Designing a minibinder against a VOC domain-containing protein

The site on this VOC domain-containing protein poses a mixed chemical problem. Its strands expose aromatic and aliphatic side chains among charged ones, and the surrounding loops are rich in aspartate, glutamate and arginine. A binder must cover the nonpolar patches while giving nearby charges either a partner or access to water. All structures and binding effects described here are predicted by computation and have not been measured in the laboratory.

Target sequence: MHHSRLSTLVIDCQVDDLATATAFWSKALGKPVASPDQDGDGRYAELRTAADEPIILLQKVEHASRVHLDIETDDLDAEVARLERLGARRIAFVRERWWVMEAPGGHRFCVVKPQRETFGPHLNRWD

Starting binder, 66 residues: MLTKREKLIAAFEELYEREGFEYDESDLEGVYALFDLLQDNGYKVNRDTYTLSDIASAYRAFREAR

Computed backbone of the complex, before any changes:
């Protein structure tokens, strides 16, 4: 038995400067930009969402713009095995910490440990 | 009472003493790895109270002080 939920929406932006896309999505979604790293080089940004909402991130990418989803779980091995049975394939186990997978439709996504203080209450339960 | 930044820097100093590590905090994968590193070692960090920017900024300060 293990649990999962939608964790994060990552907005991949094929852009030279992430600032315009970040401002657009912040205003379009009504979510303020979370604590920008003014000393960083602007390769990613985070929007502030409620504890019971997915985290929303933006990042600069070299490939065509897309959105990908992260799934968080209390048991990485069990969740990855379940997703494989549904037709996903493993791509990489990154830094021994999370999985990158590819869904049957060709979309890449990550399977990660819980990101927020509370894991719940709206969890999928898998036996 | 330590600030969030001071707590993170102290955590990185403690962890580095036990195991060397190096990440690129300007890259999303790198800052995720730093976040996971802190959680795996029992530090109380989560995305409700610490942004990726908090982690990246503190790690940069830790690296520059070495």
């Amino acid at each position: 038995m293990h649990h999962s939920r939608l964790s994060t929406l990552v907005i991949d932006c094929q852009v030279d400067d992430l600032a315009t896309a970040t401002a657009f999505w912040s205003k379009a979604l009504g979510k303020p930009v979370a604590s920008p790293d003014q000393d960083g080089d602007g390769r990613y940004a985070e929007l502030r969402t409620a504890a019971d909402e997915p985290i929303i991130l933006l990042q600069k990418v070299e490939h065509a713009s897309r959105v990908h989803l992260d799934i968080e779980t209390d048991d990485l091995d069990a969740e990855v095995a379940r997703l494989e049975r549904l037709g996903a394939r493993r791509i990489a186990f990154v830094r021994e910490r999370w999985w990158v997978m590819e869904a049957p439709g060709g979309h890449r996504f990550c399977v990660v440990k819980p990101q927020r203080e509370t894991f719940g209450p709206h969890l999928n339960r898998w036996d | 009472m330590l600030t969030k930044r001071e707590k993170l820097i102290a955590a990185f100093e403690e962890l580095y003493e036990r195991e060397g590590f190096e990440y690129d905090e300007s890259d999303l994968e790198g800052v995720y790895a730093l976040f996971d590193l802190l959680q795996d070692n029992g530090y109380k960090v989560n995305r409700d109270t610490y942004t990726l920017s908090d982690i990246a900024s503190a790690y940069r300060a830790f690296r520059e002080a070495r």

The binder meets the target through helices 2 and 3 and the loop preceding each. Every variant is compared with the parent sequence, the highest-scoring design at that point. Mutations are always in the binder, and target residues are identified as such.

1. S53A/S57Q scores above the starting design. Both positions lie in helix 3. S53 hydrogen-bonds to the backbone of target S35 and D37, whereas A53 rests against target P36 and D37. The longer Q57 reaches target D37, which serine only grazes, and hydrogen-bonds to the backbone of target P36. A methyl group and a longer amide may fit this loop more closely, though their contributions cannot be separated. Both mutations are carried forward.

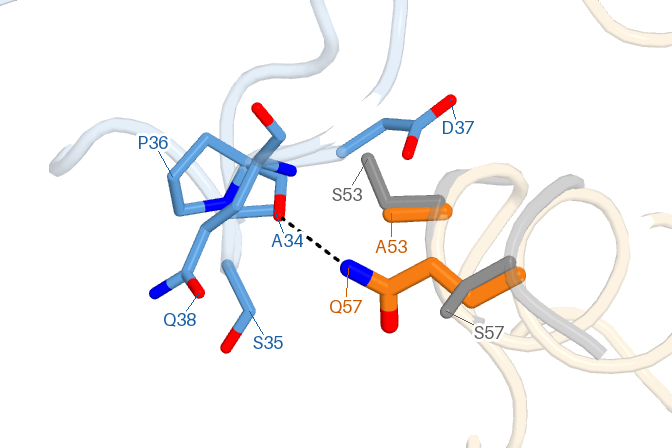
S53A/S57Q beside target residues A34 to Q38, with old side chains in gray, new ones in orange and target residues in blue. The close-ups each come from a single predicted structure, whose polar contacts are dashed; only those that persist from model to model count as bonds in the text.

2. With S26N/D36M, predicted binding is stronger. N26, in the loop before helix 2, keeps the backbone hydrogen bond to target R43 and adds contact with target D41. In helix 2, M36 gives up the aspartate's salt bridges to target R97 and K113 and lies against target R97, W98 and V112. Covering this nonpolar patch plausibly repays the lost charge pairing. Binder Q39 also gains a hydrogen bond to the backbone of target P114. The variant becomes the parent sequence.

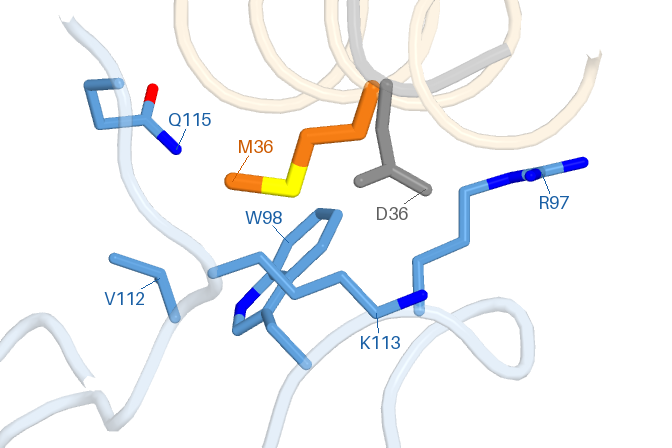
D36M with target R97, W98, V112, K113 and Q115.

3. E29S/A56G scores far below the parent sequence. E29, in helix 2, forms a salt bridge with target R95 and leans on target W98, and serine is too short to do more than brush them. G56 loses the alanine's marginal contact with target D37 and Y44. Both replacements also favor helices less, which may add to the cost.

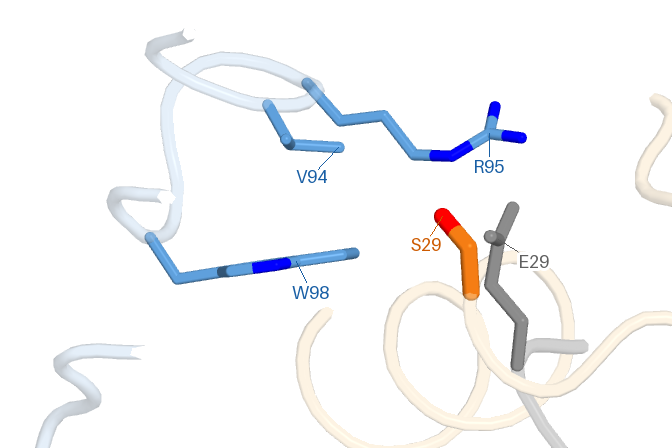
E29S with target V94, R95 and W98.

4. Predicted binding is weaker for D40A/A53R. A40, in helix 2, still touches target R97 but cannot form the aspartate's salt bridges to target R97 and K113. R53 extends its contact to target S35, yet forms no salt bridge with the adjacent target D37, and binder Q57 loses touch with that aspartate. The variant appears to surrender polar interactions without replacing them.

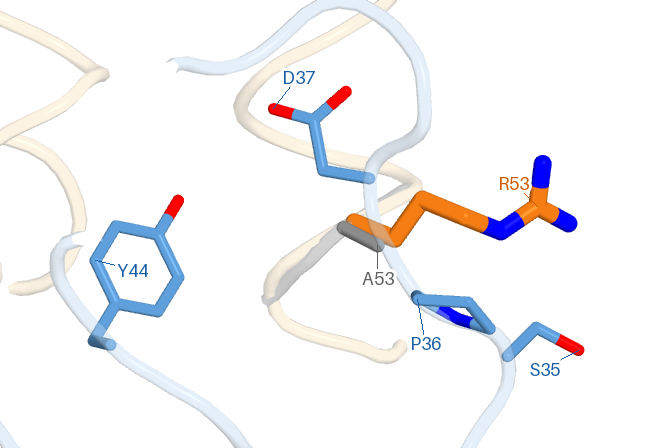
A53R with target S35, P36, D37 and Y44.

5. D40E/Q57M falls far below the parent sequence. E40 keeps the salt bridge to target R97 but loses the one to target K113. M57 makes no lasting target contact, and helix 3 loosens elsewhere: binder A53 leaves target P36 and D37, and binder R60 loses its salt bridge to target D37. Methionine may be a poor match for this acidic loop.

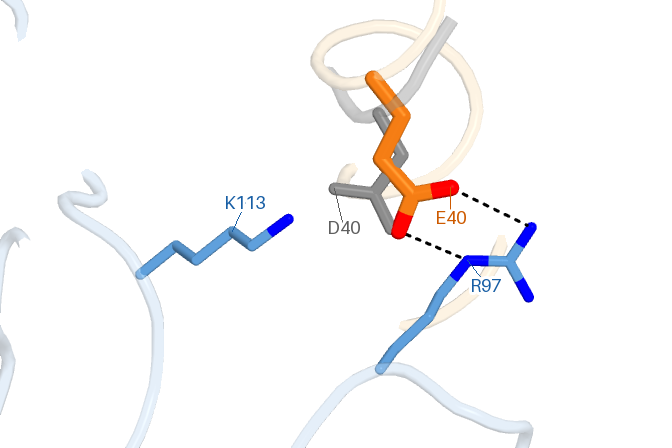
D40E with target R97 and K113.

6. F35L/D48N scores below the parent sequence. In helix 2, F35 lies against target Q115, which the smaller leucine hardly reaches. N48, in the loop before helix 3, keeps the hydrogen bond to the backbone of target E117 and removes a like-charge approach to that glutamate, but sacrifices the salt bridge with target R116. Any relief of repulsion seems insufficient to cover the losses.

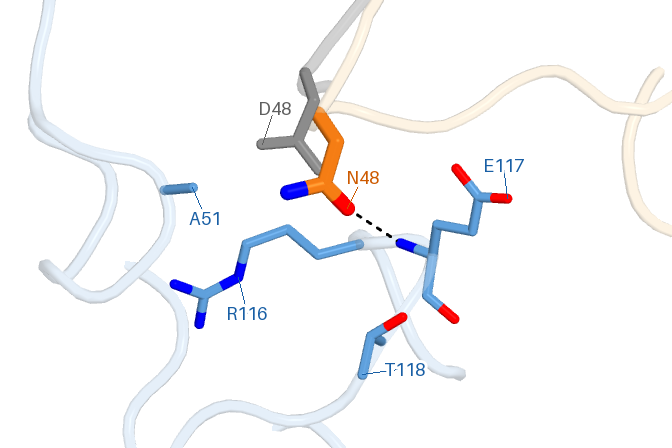
D48N with target A51, R116, E117 and T118.

7. For Y23V/L28R, predicted binding is much weaker. Valine in the loop before helix 2 nearly loses the contact that Y23 makes with target R95. R28, in helix 2, retains the leucine's neighbors, target Y44, L57 and Q59, and adds a backbone hydrogen bond to target Y44. However, it brings a charge into a largely nonpolar spot, probably at a cost in desolvation.

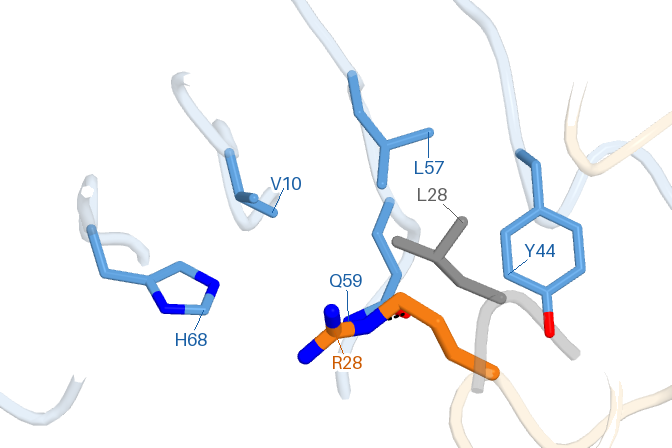
L28R with target V10, Y44, L57, Q59 and H68.

8. E25D/E29G scores far below the parent sequence. Loop position 25 only skims target Y44 with either acid. G29 loses the salt bridge to target R95 and most of the contact with target W98. Together with variant 3, this suggests that the glutamate's reach and charge matter, although neither variant changes it alone.

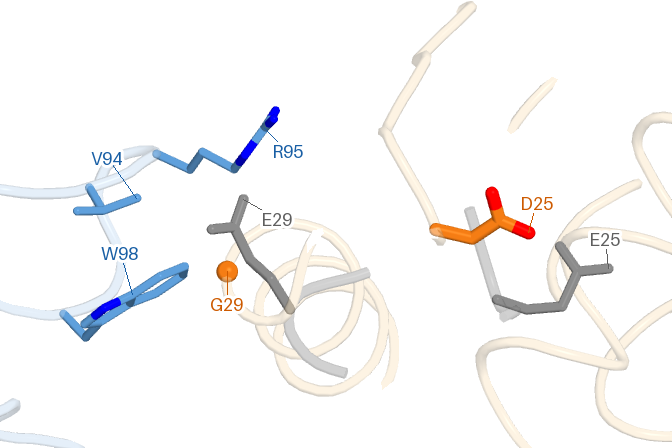
E25D/E29G with target V94, R95 and W98.

9. F35D/A53W leaves predicted binding much weaker. D35 retains little of the phenylalanine's contact with target Q115. W53 spreads along target V33 to D37 and reaches target Y44 and A45, but binder R47 loses its salt bridge to target E46 and binder L52 leaves target Y44. The large indole may gain its contacts by displacing useful neighbors.

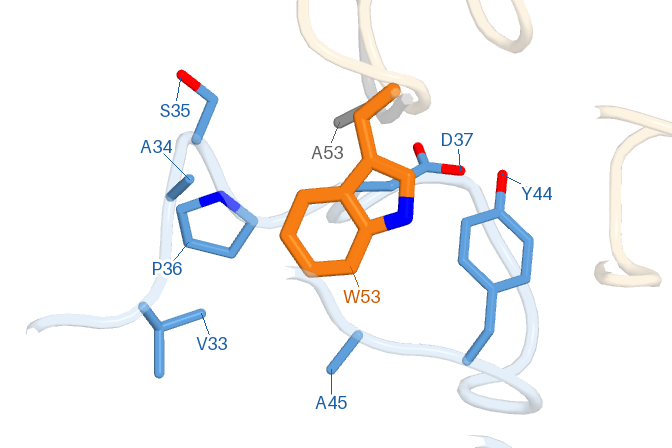
A53W with target V33 to D37, Y44 and A45.

10. T51A/Q57F scores well below the parent sequence, a large drop. Position 51, just before helix 3, is peripheral as either residue. F57 loses the glutamine's contact with target D37 and only brushes target D39. The binder shifts on the target, and binder N26, Q39 and L52 all lose contacts. As with methionine, a nonpolar side chain seems ill suited beside these aspartates.

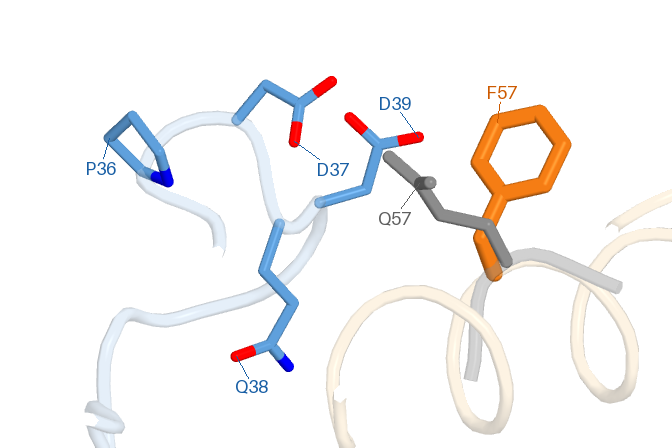
Q57F with target P36, D37, Q38 and D39.

11. Predicted binding weakens with D48E/L52F. The longer E48 loses the salt bridge to target R116 and moves its hydrogen bond from the backbone of target E117 to that of target T118, while staying near the negative charge of target E117. F52, in helix 3, reproduces the leucine's contacts with target Y44, L57 and E46. The lost salt bridge is a plausible cause, as in variant 6.

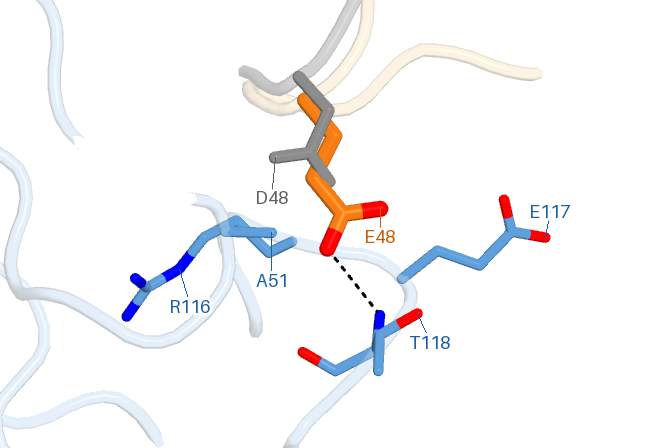
D48E with target A51, R116, E117 and T118.

12. D24P/E25K scores far below the parent sequence. The complex cannot be modelled reliably, so the new contacts are unknown. Proline removes the carboxylate that pairs with target R43 and constrains the loop, while lysine puts a positive charge near the same arginine. Either could contribute.

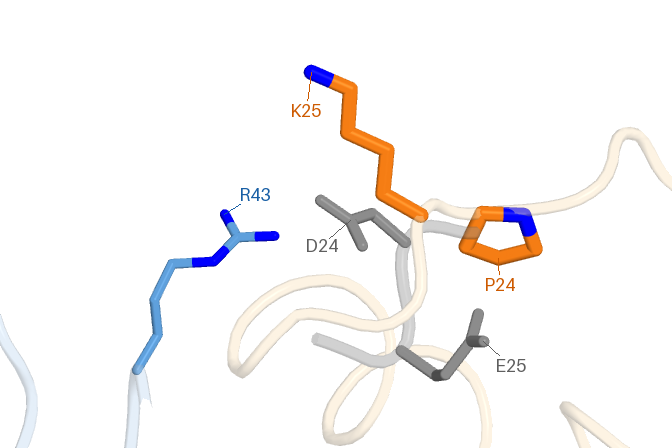
D24P/E25K with target R43, the variant overlaid on the earlier design's pose.

13. With M36Y/Q39E, predicted binding is much weaker. Y36 stays against target R97 and W98 and hydrogen-bonds to target Q115, but loses target V112. E39, also in helix 2, exchanges the hydrogen bond to the backbone of target P114 for a salt bridge with target R97. A carboxylate cannot donate to a backbone carbonyl as an amide can, and the new polar contacts apparently do not compensate.

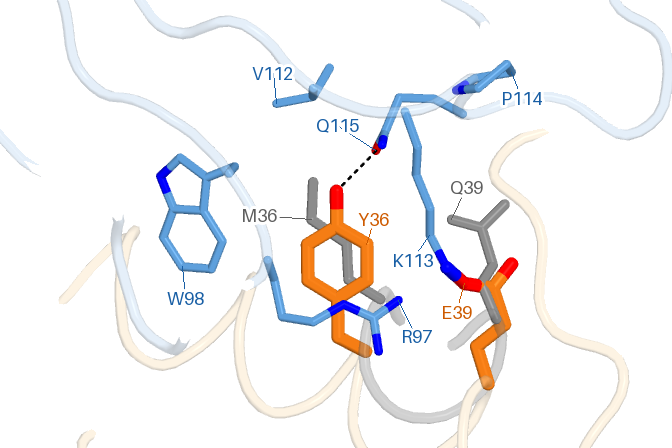
M36Y/Q39E with target R97, W98 and V112 to Q115.

14. Y23W/Q57N scores far below the parent sequence. W23 touches target R95 as tyrosine does, and the shorter N57 hydrogen-bonds to target D37. These local contacts do not explain the drop. Elsewhere, binder D24 loses its salt bridge to target R43, and binder N26 and F35 lose contact with target D41 and Q115, respectively.

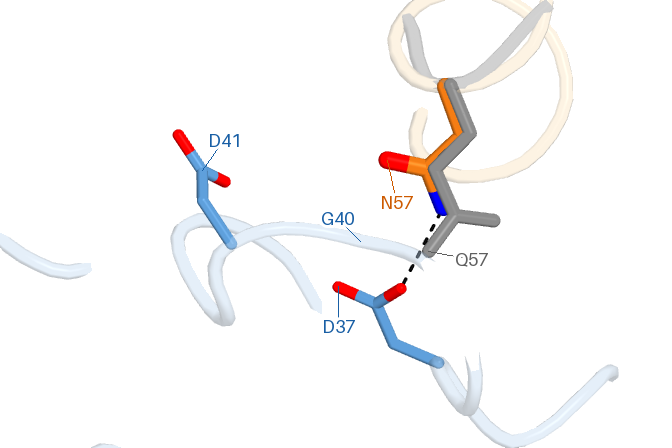
Q57N with target D37, G40 and D41, the old binder overlaid on the new pose.

15. D24E/A33L gives weaker predicted binding. E24 has the same charge as aspartate but loses the salt bridge to target R43 and finds no steady partner. L33, in helix 2, extends the alanine's contact with target W98 to target R95 and R97. The added coverage does not yield a net gain, perhaps because the loop's charge pair depends on the shorter acid.

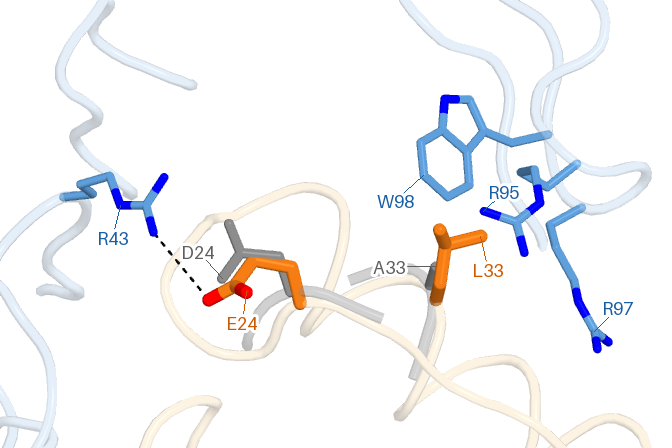
D24E/A33L with target R43, R95, R97 and W98.

16. Y32K/D40Y scores above the parent sequence. Y32, in helix 2, makes only glancing contacts, whereas K32 forms a salt bridge with target D70. Y40 gives up the salt bridges to target R97 and K113, but lies against both residues and hydrogen-bonds to the backbone of target R97. Unlike alanine or glutamate, tyrosine offers a broad ring to these long side chains, which may repay the lost charge. Binder Y23 also gains a hydrogen bond to target R97. Neither mutation is tested alone, and the pair joins the parent sequence.

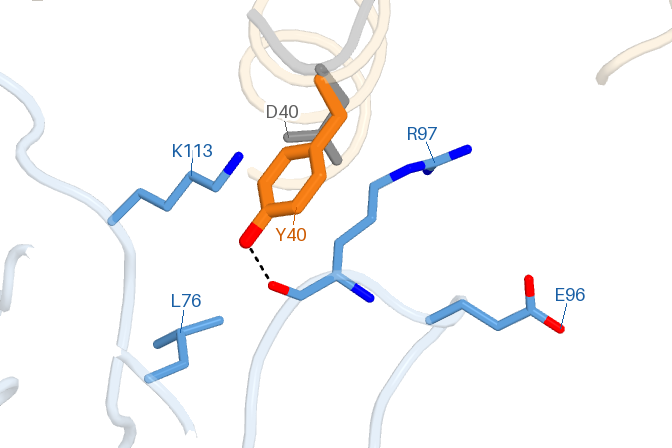
D40Y with target L76, E96, R97 and K113.

17. Predicted binding is weaker with R47A/Q57H than with the new parent sequence. A47, in the loop before helix 3, keeps the backbone hydrogen bond to target Q115 and contact with target I55, but loses the salt bridge to target E46 and the packing against target Q115. H57 only grazes target D37 and Q38. Both positions lose contact, so either may be responsible.

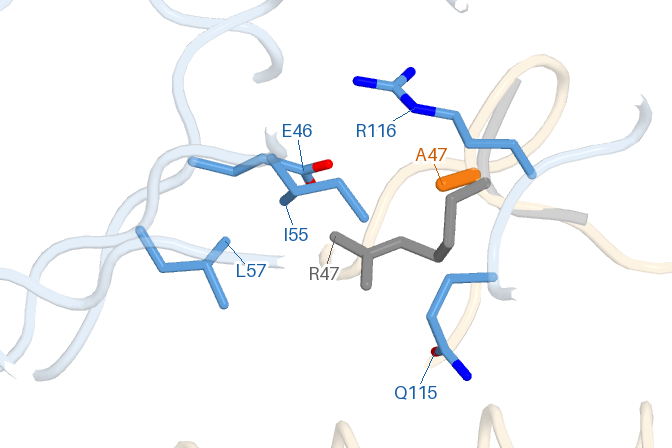
R47A with target E46, I55, L57, Q115 and R116.

18. D27Y/Q39D scores far below the parent sequence, and the binder's placement becomes too uncertain to assign contacts. Loop residue D27 only skirts target R43 and Y44 in the parent sequence. At position 39, aspartate removes the amide that bonds to the backbone of target P114, a possible cause shared with variant 13.

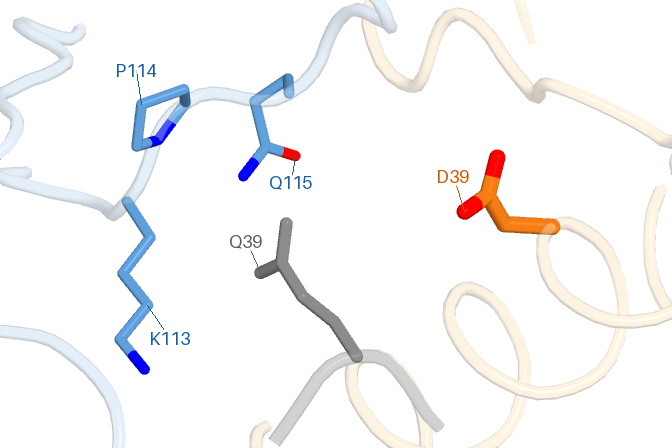
Q39D with target K113, P114 and Q115, the variant overlaid on the earlier design's pose.

19. For Q39Y/A56F, predicted binding is much weaker, and no dependable binding geometry emerges. Tyrosine replaces the glutamine that bonds to target P114, and phenylalanine adds bulk in helix 3 near target D37 and Y44. Crowding is possible at either position, but there are no reliable contacts to confirm it.

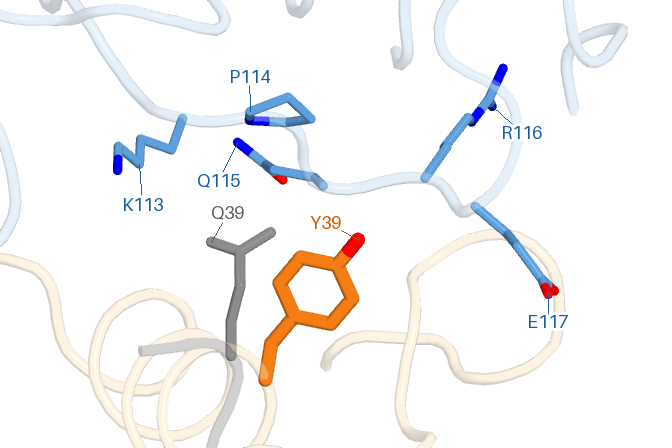
Q39Y with target K113 to E117.

The best design is variant 16, which carries S26N/Y32K/D36M/D40Y/S53A/S57Q. It scores far above the starting design, and its interface is predicted with confidence.

Final sequence: MLTKREKLIAAFEELYEREGFEYDENDLEGVKALFMLLQYNGYKVNRDTYTLADIAQAYRAFREAR

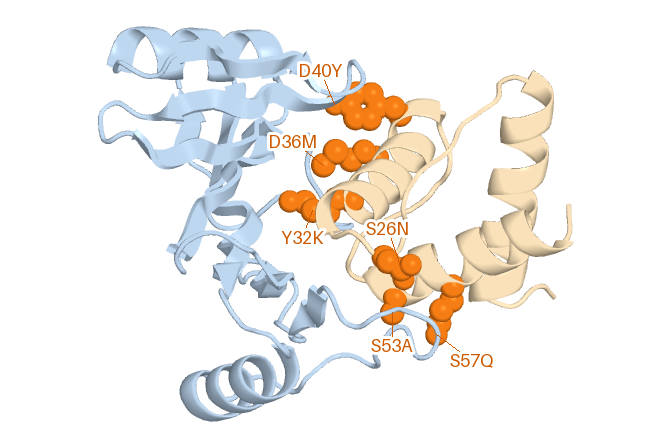
The whole final complex, with the target in pale blue, the binder in pale orange and side chains that differ from the start as orange spheres.

Because the mutations come in pairs, preferences at single positions remain inferences. Along helix 2, the predictions favor an aliphatic L28 against target Y44 and L57, a flexible nonpolar M36 against target W98 and V112, and aromatic rings at 35 and 40 against target Q115 and the target R97/K113 pair. Helix 3 is best served by a small A53 and the long, neutral amide of Q57 beside target P36 and D37.

The favored polar residues match both the chemistry and the reach of their partners: binder D24 with target R43, binder K32 with target D70, binder R47 with target E46, binder D48 with target R116, and binder Q39 with the backbone of target P114. The predictions also support keeping Y23, N26 and E29. They argue against a charge at 28, bulk at 53, nonpolar residues at 57, shortening 29 or 35, replacing the amide at 39, and lengthening the aspartates at 24 and 48.